Target sequence: MSVQVELSRIYIREMSDIQIIELTELEGDRRFPIVIGLPEAFAIERRLKGIDIARPQTHDLLSSILTTLGGRFERIEINDLQSGTFFAALVITHDEQEIRIDSRPSDAIALGVANNVPIFVSDHVIEEASADDSLLGTMDDEGVGDPFVENDDFETGE
Starting binder sequence: QSRRALILRIPAEYADVITDEDIDEIFAEVRERFGEEALDELQDILRMIGIDGLAPIYNSPDVPEDTREAARFFAERLRERAAARRQ

Folding the sequences together gives this model.
């Protein structure tokens, strides 16, 4: 089961690799952050503000490819959180069939934000992401490091 | 109806010392001192122009006084927190 959320805030720090978006339940009070990259944060900001640009950037080009081929954005589903990384699907209708495209939440949101594409989050995801303020800023959509915990750094103790 | 996202472009001078929590706490101070309506108006301004654009707003006689006071307060509190963190 899932709940509908909206993008409520975006924090942009140009000298940082870490930007944050905040998602909030439409019909509840839960909220959670996603750490995103600066290019995706700028794409979201520009499209939210409706800023015209002379040449299409990557997210504009992706949107144009989709619509030129006859597709339509239906919704964004943030459907998993694994080892601090959010996963999403961009759901598109093409030829009366639904197509699910794997996506980072930041990319899906950049594509959908100007057209009010609805965003849904699976219950288990929002439960985990909203439960502990100490996790703020530690969950992203770009992926964390190598799962090999015992790498060459073999430092002892903690 | 959905509200548009609040865009908070953190100026470079604050970026390494002001946290997202600091911003939320200052919003809470604005709400407490000036009320919910003044906070909503301040956030509407921030959605349009960002933090760097506040000085023209609180220096403009064309902007309602309550709005100017809230924007000035926000900007002053931001500067105060940044200064305290750099010591």
């Amino acid at each position: 089961m899932s709940v509908q959320v909206e993008l409520s805030r975006i924090y942009i720090r140009e000298m940082s690799d870490i930007q944050i978006i905040e998602l909030t339940e439409l019909e509840g009070d839960r909220r959670f952050p996603i750490v995103i990259g600066l290019p995706e944060a700028f794409a979201i900001e520009r499209r939210l503000k409706g800023i015209d640009i002379a040449r299409p950037q990557t997210h504009d080009l992706l949107s144009s490819i989709l619509t030129t081929l006859g597709g339509r954005f239906e919704r964004i589903e943030i459907n998993d959180l694994q080892s601090g990384t959010f996963f999403a699907a961009l759901v598109i209708t093409h030829d009366e069939q639904e197509i699910r495209i794997d996506s980072r939440p930041s990319d899906a949101i950049a594509l959908g934000v100007a057209n009010n594409v609805p965003i849904f989050v699976s219950d288990h995801v929002i439960e985990e992401a909203s439960a502990d303020d100490s996790l703020l800023g530690t969950m992203d959509d770009e992926g964390v490091g190598d799962p090999f915990v015992e790498n060459d750094d073999f430092e002892t103790g903690e | 109806q959905s509200r548009r996202a609040l865009i908070l472009r953190i100026p470079a001078e604050y970026a390494d010392v002001i946290t997202d929590e600091d911003i939320d706490e200052i919003f809470a101070e604005v709400r407490e001192r000036f009320g919910e309506e003044a906070l909503d108006e301040l956030q509407d301004i921030l959605r349009m122009i960002g933090i760097d654009g506040l000085a023209p707003i609180y220096n403009s006689p064309d902007v309602p006084e309550d709005t100017r006071e809230a924007a000035r307060f926000f900007a002053e509190r931001l500067r105060e927190r940044a200064a305290a963190r750099r010591q």

The target was a BFN domain-containing protein from Planctomycetota, and the binder was a minibinder of 87 residues. All structures here were modelled, and the effect of each swap was inferred from how a structure prediction model rated the interface; nothing was measured.

The site centered on an exposed target strand, E6 to I12, which continued into a loop carrying R13, E14 and M15. Beside it lay a helical patch of F42, E45, L48 and K49. In the starting design, binder strand 1 (L6 to R9) ran along the target strand, with L6, L8 and I10 pairing to it through backbone H-bonds. Binder I7 faced the helical patch. Binder helix 1 added I23 against target Y11, and D20 and D24 in salt bridges with target R13 and R9.

Each design below was compared with the reference, meaning the best design so far, and replaced it only if it ranked better.

Design 1: R9V

This swap put a short, branched hydrophobic side chain in place of a long cationic one on binder strand 1. Predicted affinity increased, and the design became the reference. Binder R9 had touched target I12 and F42 and formed salt bridges with E14 and E45. V9 gave up both salt bridges but kept contact with I12 and E14. A likely reason is that a compact hydrophobic residue suited the surface near I12 better than a long charged one.

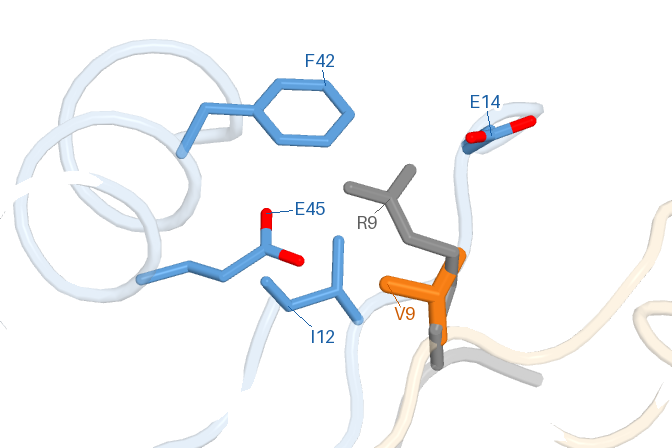
Close-up of R9V near target I12, E14, F42 and E45, with the old side chain in gray, the new one in orange and target residues in blue. Only one of the repeated predictions is pictured each time, with dashes for its possible hydrogen bonds; the text counts only contacts that most of the models share.

Design 2: D20L

Here an acidic residue on binder helix 1 became a hydrophobic one. The calculation disfavored the swap, and the reference stayed as it was. D20 had touched target Y11 and formed a salt bridge with R13. L20 kept Y11 and reached target I20 and L136, but the salt bridge was gone, as was the H-bond between binder D24 and Y11. The new hydrophobic contacts probably did not repay the loss of a charge that matched R13.

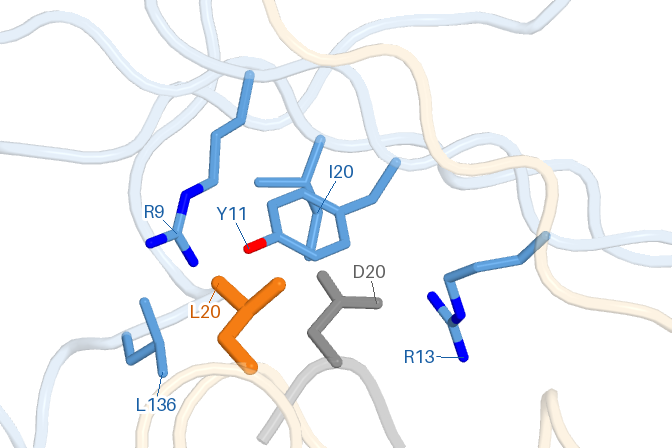
Close-up of D20L with target R9, Y11, R13, I20 and L136.

Design 3: I10A

I10 sat in the loop just after binder strand 1, and the swap cut its side chain to a methyl group. Predicted binding was weaker than the reference's. I10 had rested against target Y11 and R13 while its backbone paired with I12; A10 was not placed with any certainty. The smaller side chain presumably offered too little hydrophobic surface here.

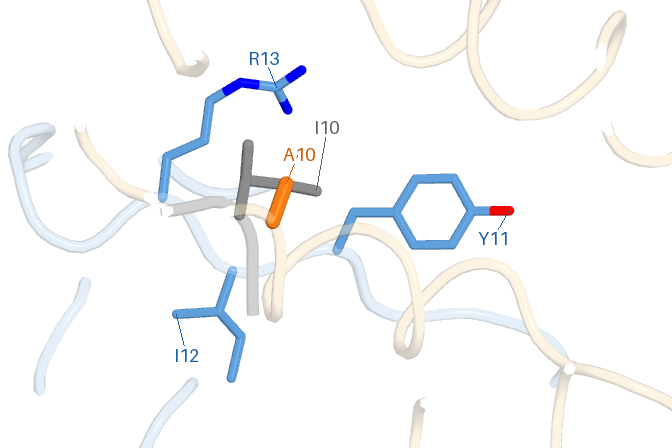
Close-up of I10A, laid onto the earlier design's pose, with target Y11, I12 and R13.

Design 4: A5E

This swap introduced a long acidic side chain in the loop leading into binder strand 1. It ranked worse, leaving the reference in place. A5 had nestled against target L7 and S8, whereas the position of E5 was uncertain in the model. A negative charge was probably a poor neighbor for hydrophobic L7.

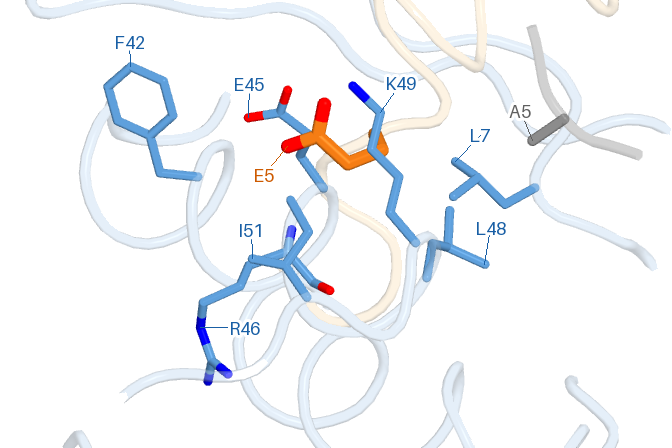
Close-up of A5E, laid onto the earlier design's pose, with target L7, F42, E45, R46, L48, K49 and I51.

Design 5: A15V

A15 lay in the binder loop before helix 1, and the swap made it a larger hydrophobic residue. Predicted affinity was essentially unchanged, so the reference was kept. V15 still touched target R13, but its backbone H-bond to that residue disappeared and the whole pose shifted. Binder D20 lost its salt bridge with R13 while binder D16 gained one. This exchange of similar charge contacts may be why the result came out level.

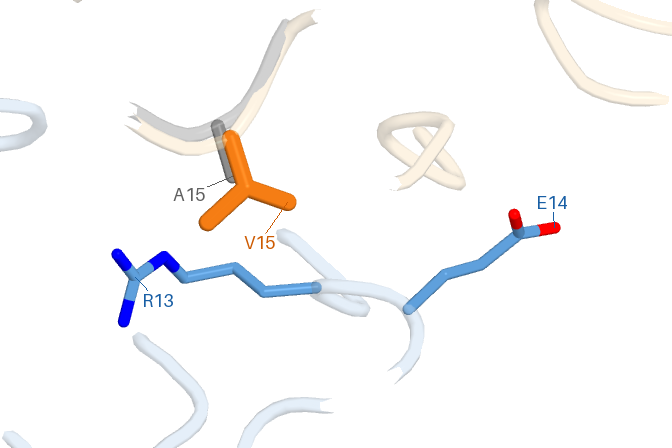
Close-up of A15V, with the old binder laid onto the new pose, near target R13 and E14.

Design 6: L8F

In the middle of binder strand 1, a leucine was exchanged for a flat aromatic residue. Predicted binding was far weaker. L8 had paired with target I10 and I12 through its backbone and covered Y11 with its side chain; for F8 the model gave no reliable placement. The bulkier ring perhaps did not fit the space that leucine had filled.

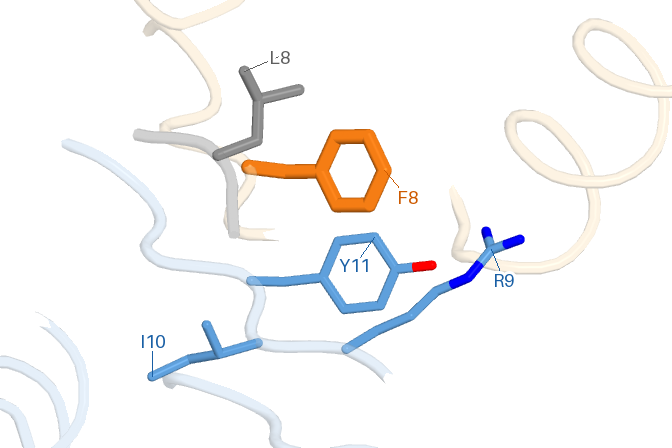
Close-up of L8F with target R9, I10 and Y11.

Design 7: L8F/D24W

The same strand swap was combined with one on helix 1, where an acidic residue became a large aromatic one. The pair ranked far worse than the reference. D24 had held a salt bridge with target R9 and an H-bond to Y11, and neither F8 nor W24 was positioned dependably. L8F alone had already fared very badly, so the share due to D24W cannot be separated.

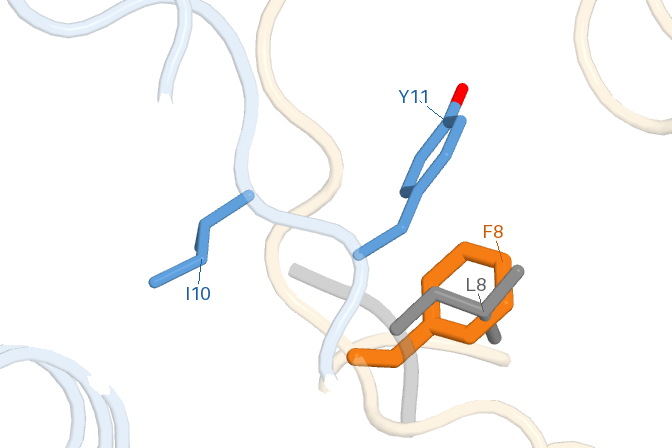
Close-up of L8F in the double swap, laid onto the earlier design's pose, with target I10 and Y11.

Design 8: L6M

This swap, at the start of binder strand 1, traded a branched hydrophobic side chain for a straight, flexible one. It was strongly disfavored by the calculation. L6 had paired with target S8 and I10 through its backbone and touched R9, while M6 had no trustworthy position. Both residues are hydrophobic and similar in size, so the contacts do not explain so large a drop.

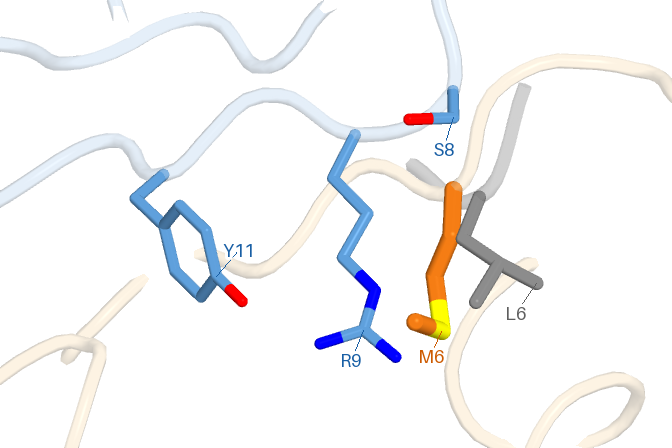
Close-up of L6M with target S8, R9 and Y11.

Design 9: I23Q

On binder helix 1, a hydrophobic residue gave way to a polar, uncharged one. Predicted affinity decreased sharply. I23 had rested against the ring of target Y11, and Q23 could not be placed there with confidence. A polar amide was probably a weaker partner for that ring.

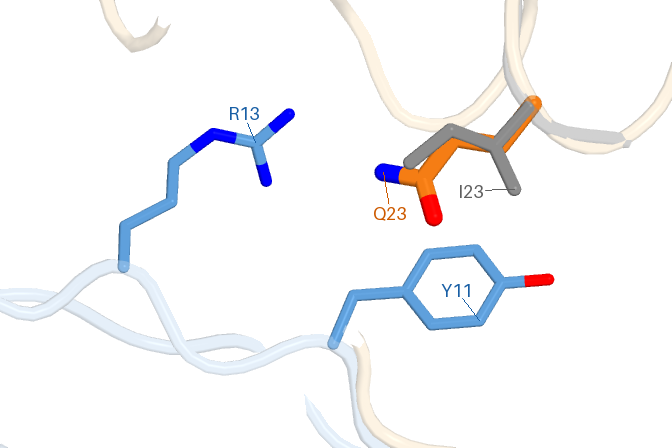
Close-up of I23Q, laid onto the earlier design's pose, with target Y11 and R13.

Design 10: V9F/F27Q

One swap enlarged the hydrophobic side chain at strand position 9; the other replaced an aromatic residue on helix 1 with a polar one. Together they ranked far worse. V9 had touched target I12 and E14, while F27 had only grazed Y11. Neither new side chain settled into a clear position. F27 had little contact to lose, but this design alone cannot say which swap did the damage.

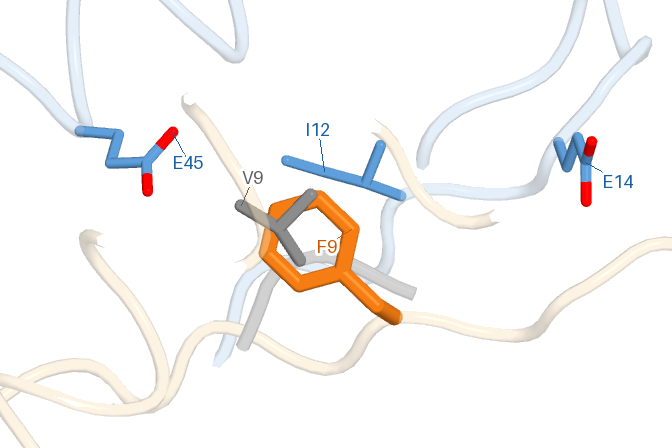
Close-up of V9F with target I12, E14 and E45.

Design 11: L8Y

Strand position 8 was changed again, this time to an aromatic residue with a hydroxyl group. Predicted binding was again much weaker than the reference's. L8 had covered target Y11 and paired with I10 and I12, and Y8 was left without a well-defined pose. As with phenylalanine, the ring may simply have been too bulky for this spot.

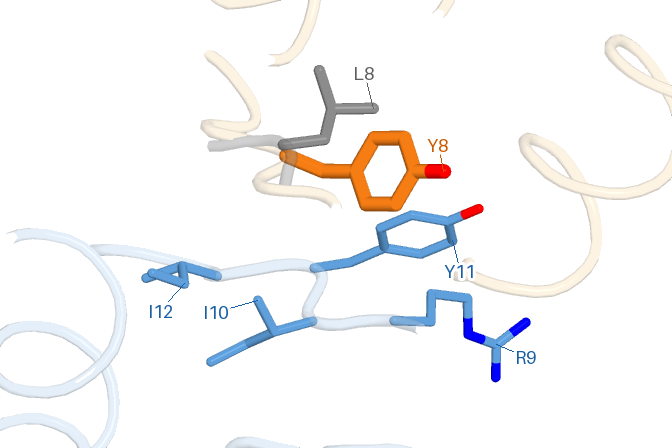
Close-up of L8Y, laid onto the earlier design's pose, with target R9, I10, Y11 and I12.

Design 12: R3D/L6K

This design reversed a charge in the binder's first loop and put a cationic residue at the start of strand 1. It ranked worse, and the reference stood. R3 had formed a salt bridge with target E6, and L6 had paired with S8 and I10. The binder was modelled in a different pose, in which neither D3 nor K6 kept a lasting contact. Placing D3 near E6 would have set two negative charges together, though the two effects cannot be told apart.

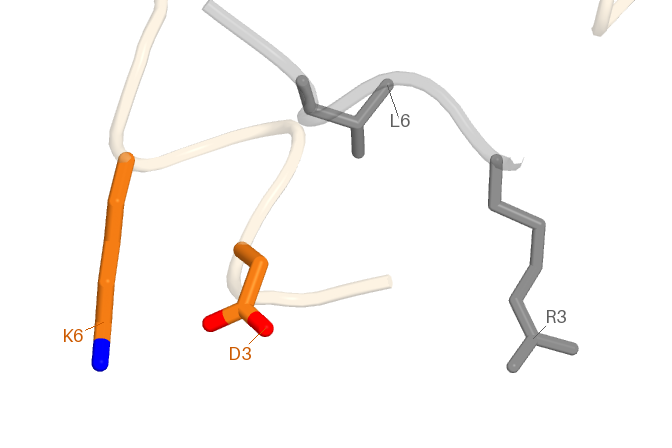
Close-up of R3D/L6K, with the old binder laid onto the new pose and no target residue close enough to be drawn.

Design 13: I7T

On binder strand 1, a hydrophobic side chain facing the target's helical patch became a smaller, more polar one. Predicted affinity was far lower. I7 had touched target I10, E45, L48 and K49, and the model was unsure where T7 belonged. Threonine probably supplied too little hydrophobic surface for I10 and L48.

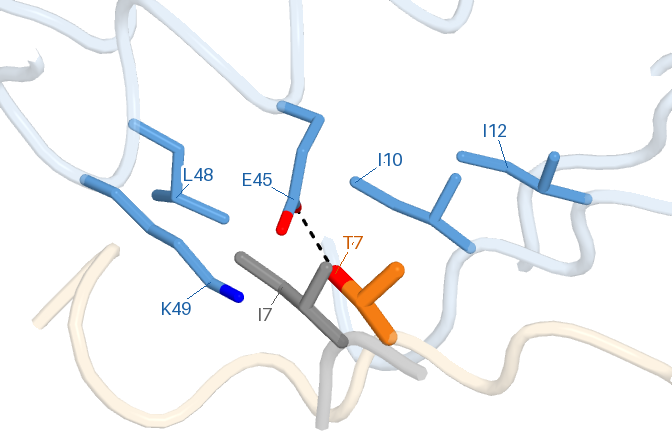
Close-up of I7T with target I10, I12, E45, L48 and K49.

Design 14: I10W

The loop position after strand 1 was tested with a much larger aromatic residue. The calculation strongly disfavored it. I10 had lain against target Y11 and R13 and paired with I12, while W10 had no dependable placement. Alanine had also ranked worse here, so the site seemed to suit a side chain of intermediate size.

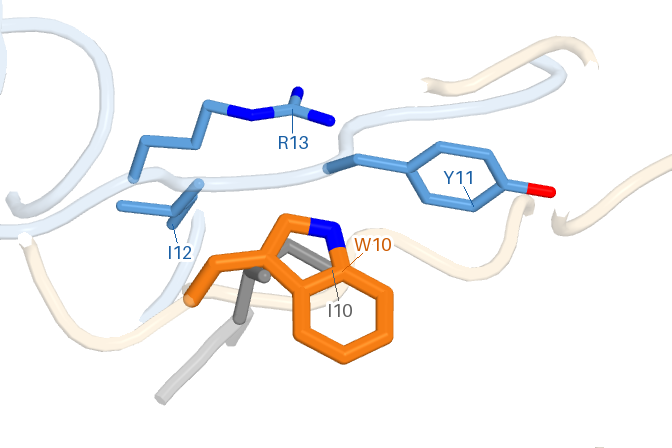
Close-up of I10W, laid onto the earlier design's pose, with target Y11, I12 and R13.

Design 15: A5T

In the loop before strand 1, this swap added a small side chain with a hydroxyl group. Predicted binding was stronger, and the design became the new reference. A5 had touched only target L7 and S8. The side chain of T5 formed an H-bond to the backbone of L7 and made contact with L7, R9 and L48. Binder D20 also gained a salt bridge with target R9, although V9 lost its contact with I12. Threonine's mix of polar and nonpolar groups plausibly suited this spot.

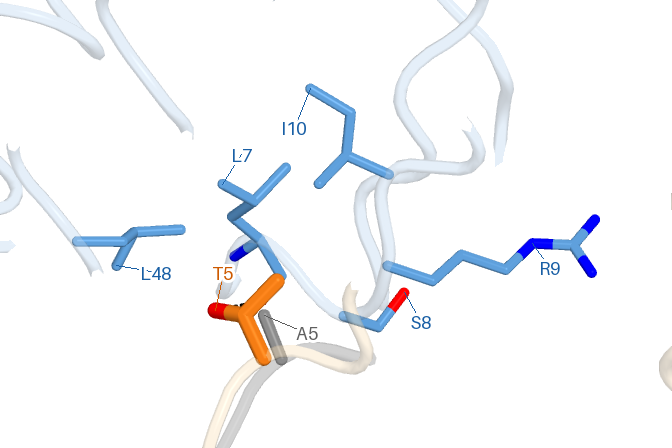
Close-up of A5T with target L7, S8, R9, I10 and L48.

Design 16: V9R/E21L

Position 9 returned to arginine, and an acidic residue on helix 1 became hydrophobic. The pair ranked far worse than the reference. R9 of the binder touched target I12 and formed a salt bridge with E45, and L21 met target D133, where E21 had made no lasting contact. Binder D20 lost its salt bridge with target R9. L21 was probably a poor match for the charged D133, but the two swaps cannot be judged separately.

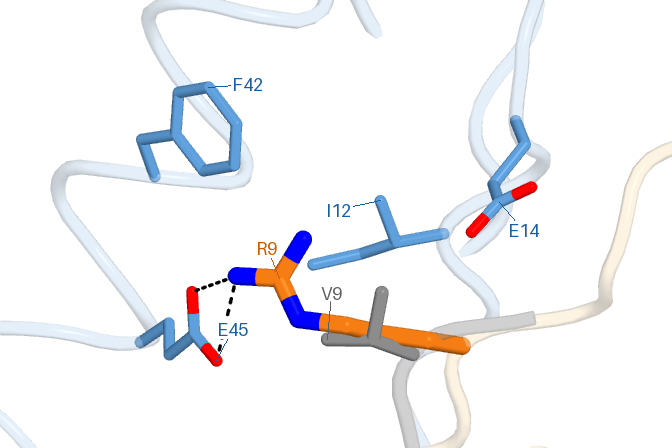
Close-up of V9R with target I12, E14, F42 and E45.

Design 17: I23W/D24Y

Two neighbors on binder helix 1 both became large aromatic residues. Predicted affinity was higher, and this design replaced the reference. W23 lost the contact I23 had made with target Y11 and found no lasting one. Y24 gave up D24's salt bridge with target R9 and its H-bond to Y11, but lay against R9 instead. Binder E21 now formed a salt bridge with that arginine, and R47 formed salt bridges with E14 and E45. These charge pairs may have offset the losses, though the contacts do not show what W23 contributed.

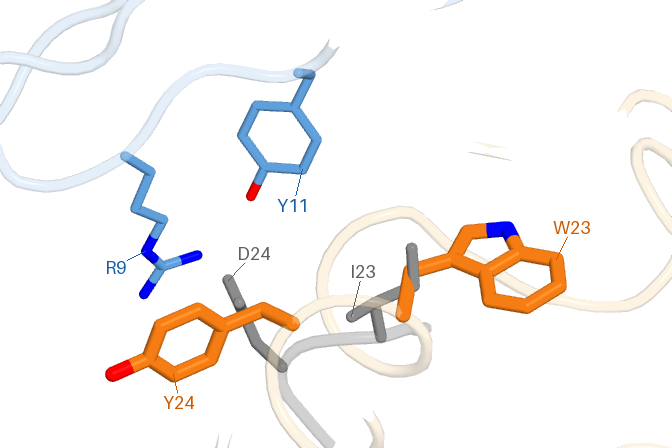
Close-up of I23W/D24Y with target R9 and Y11.

The best design

The last design was the best overall. It carried A5T, R9V, I23W and D24Y, and it ranked far better than the starting design.

Final binder sequence: QSRRTLILVIPAEYADVITDEDWYEIFAEVRERFGEEALDELQDILRMIGIDGLAPIYNSPDVPEDTREAARFFAERLRERAAARRQ

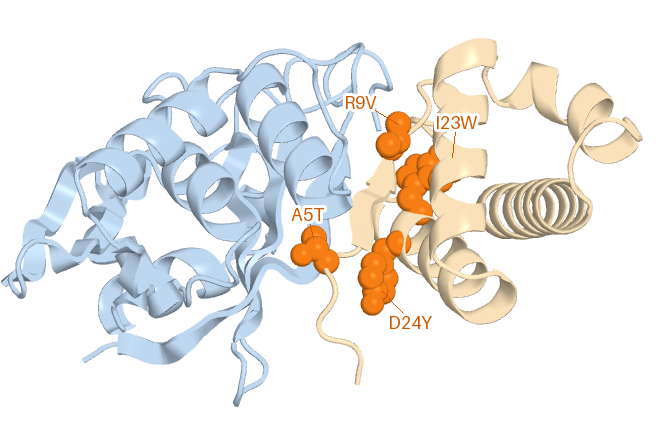
The whole final complex, with the target in pale blue, the binder in pale orange and the side chains that differ from the start as orange spheres.

What this target favors in a binder

The predictions favor a binder strand that pairs with the target's E6 to I12 strand and carries aliphatic side chains. Leucine at 8 should stay, since both aromatic replacements ranked far worse. Isoleucine at 7 suits the patch around I10 and L48, and isoleucine at 10 did better than either a smaller or a much larger residue. Leucine at 6 is also best kept: methionine was strongly disfavored, and lysine ranked worse alongside R3D.

At position 9, valine is favored over arginine; phenylalanine failed only in company with F27Q, so its own effect is open. Position 5 favors a small side chain that can form an H-bond, such as threonine, and not a long acidic one. Position 15 tolerated either alanine or valine.

On helix 1, an acidic residue at 20 is favored to meet target R13. Glutamine at 23 should be avoided. Tryptophan there, with tyrosine at 24 against target R9, was favored as a pair, and neither was tested alone. Charge matching looks useful around the edges, with acids toward target R9 and R13 and a base such as binder R47 toward E14 and E45, though R47 itself was never varied.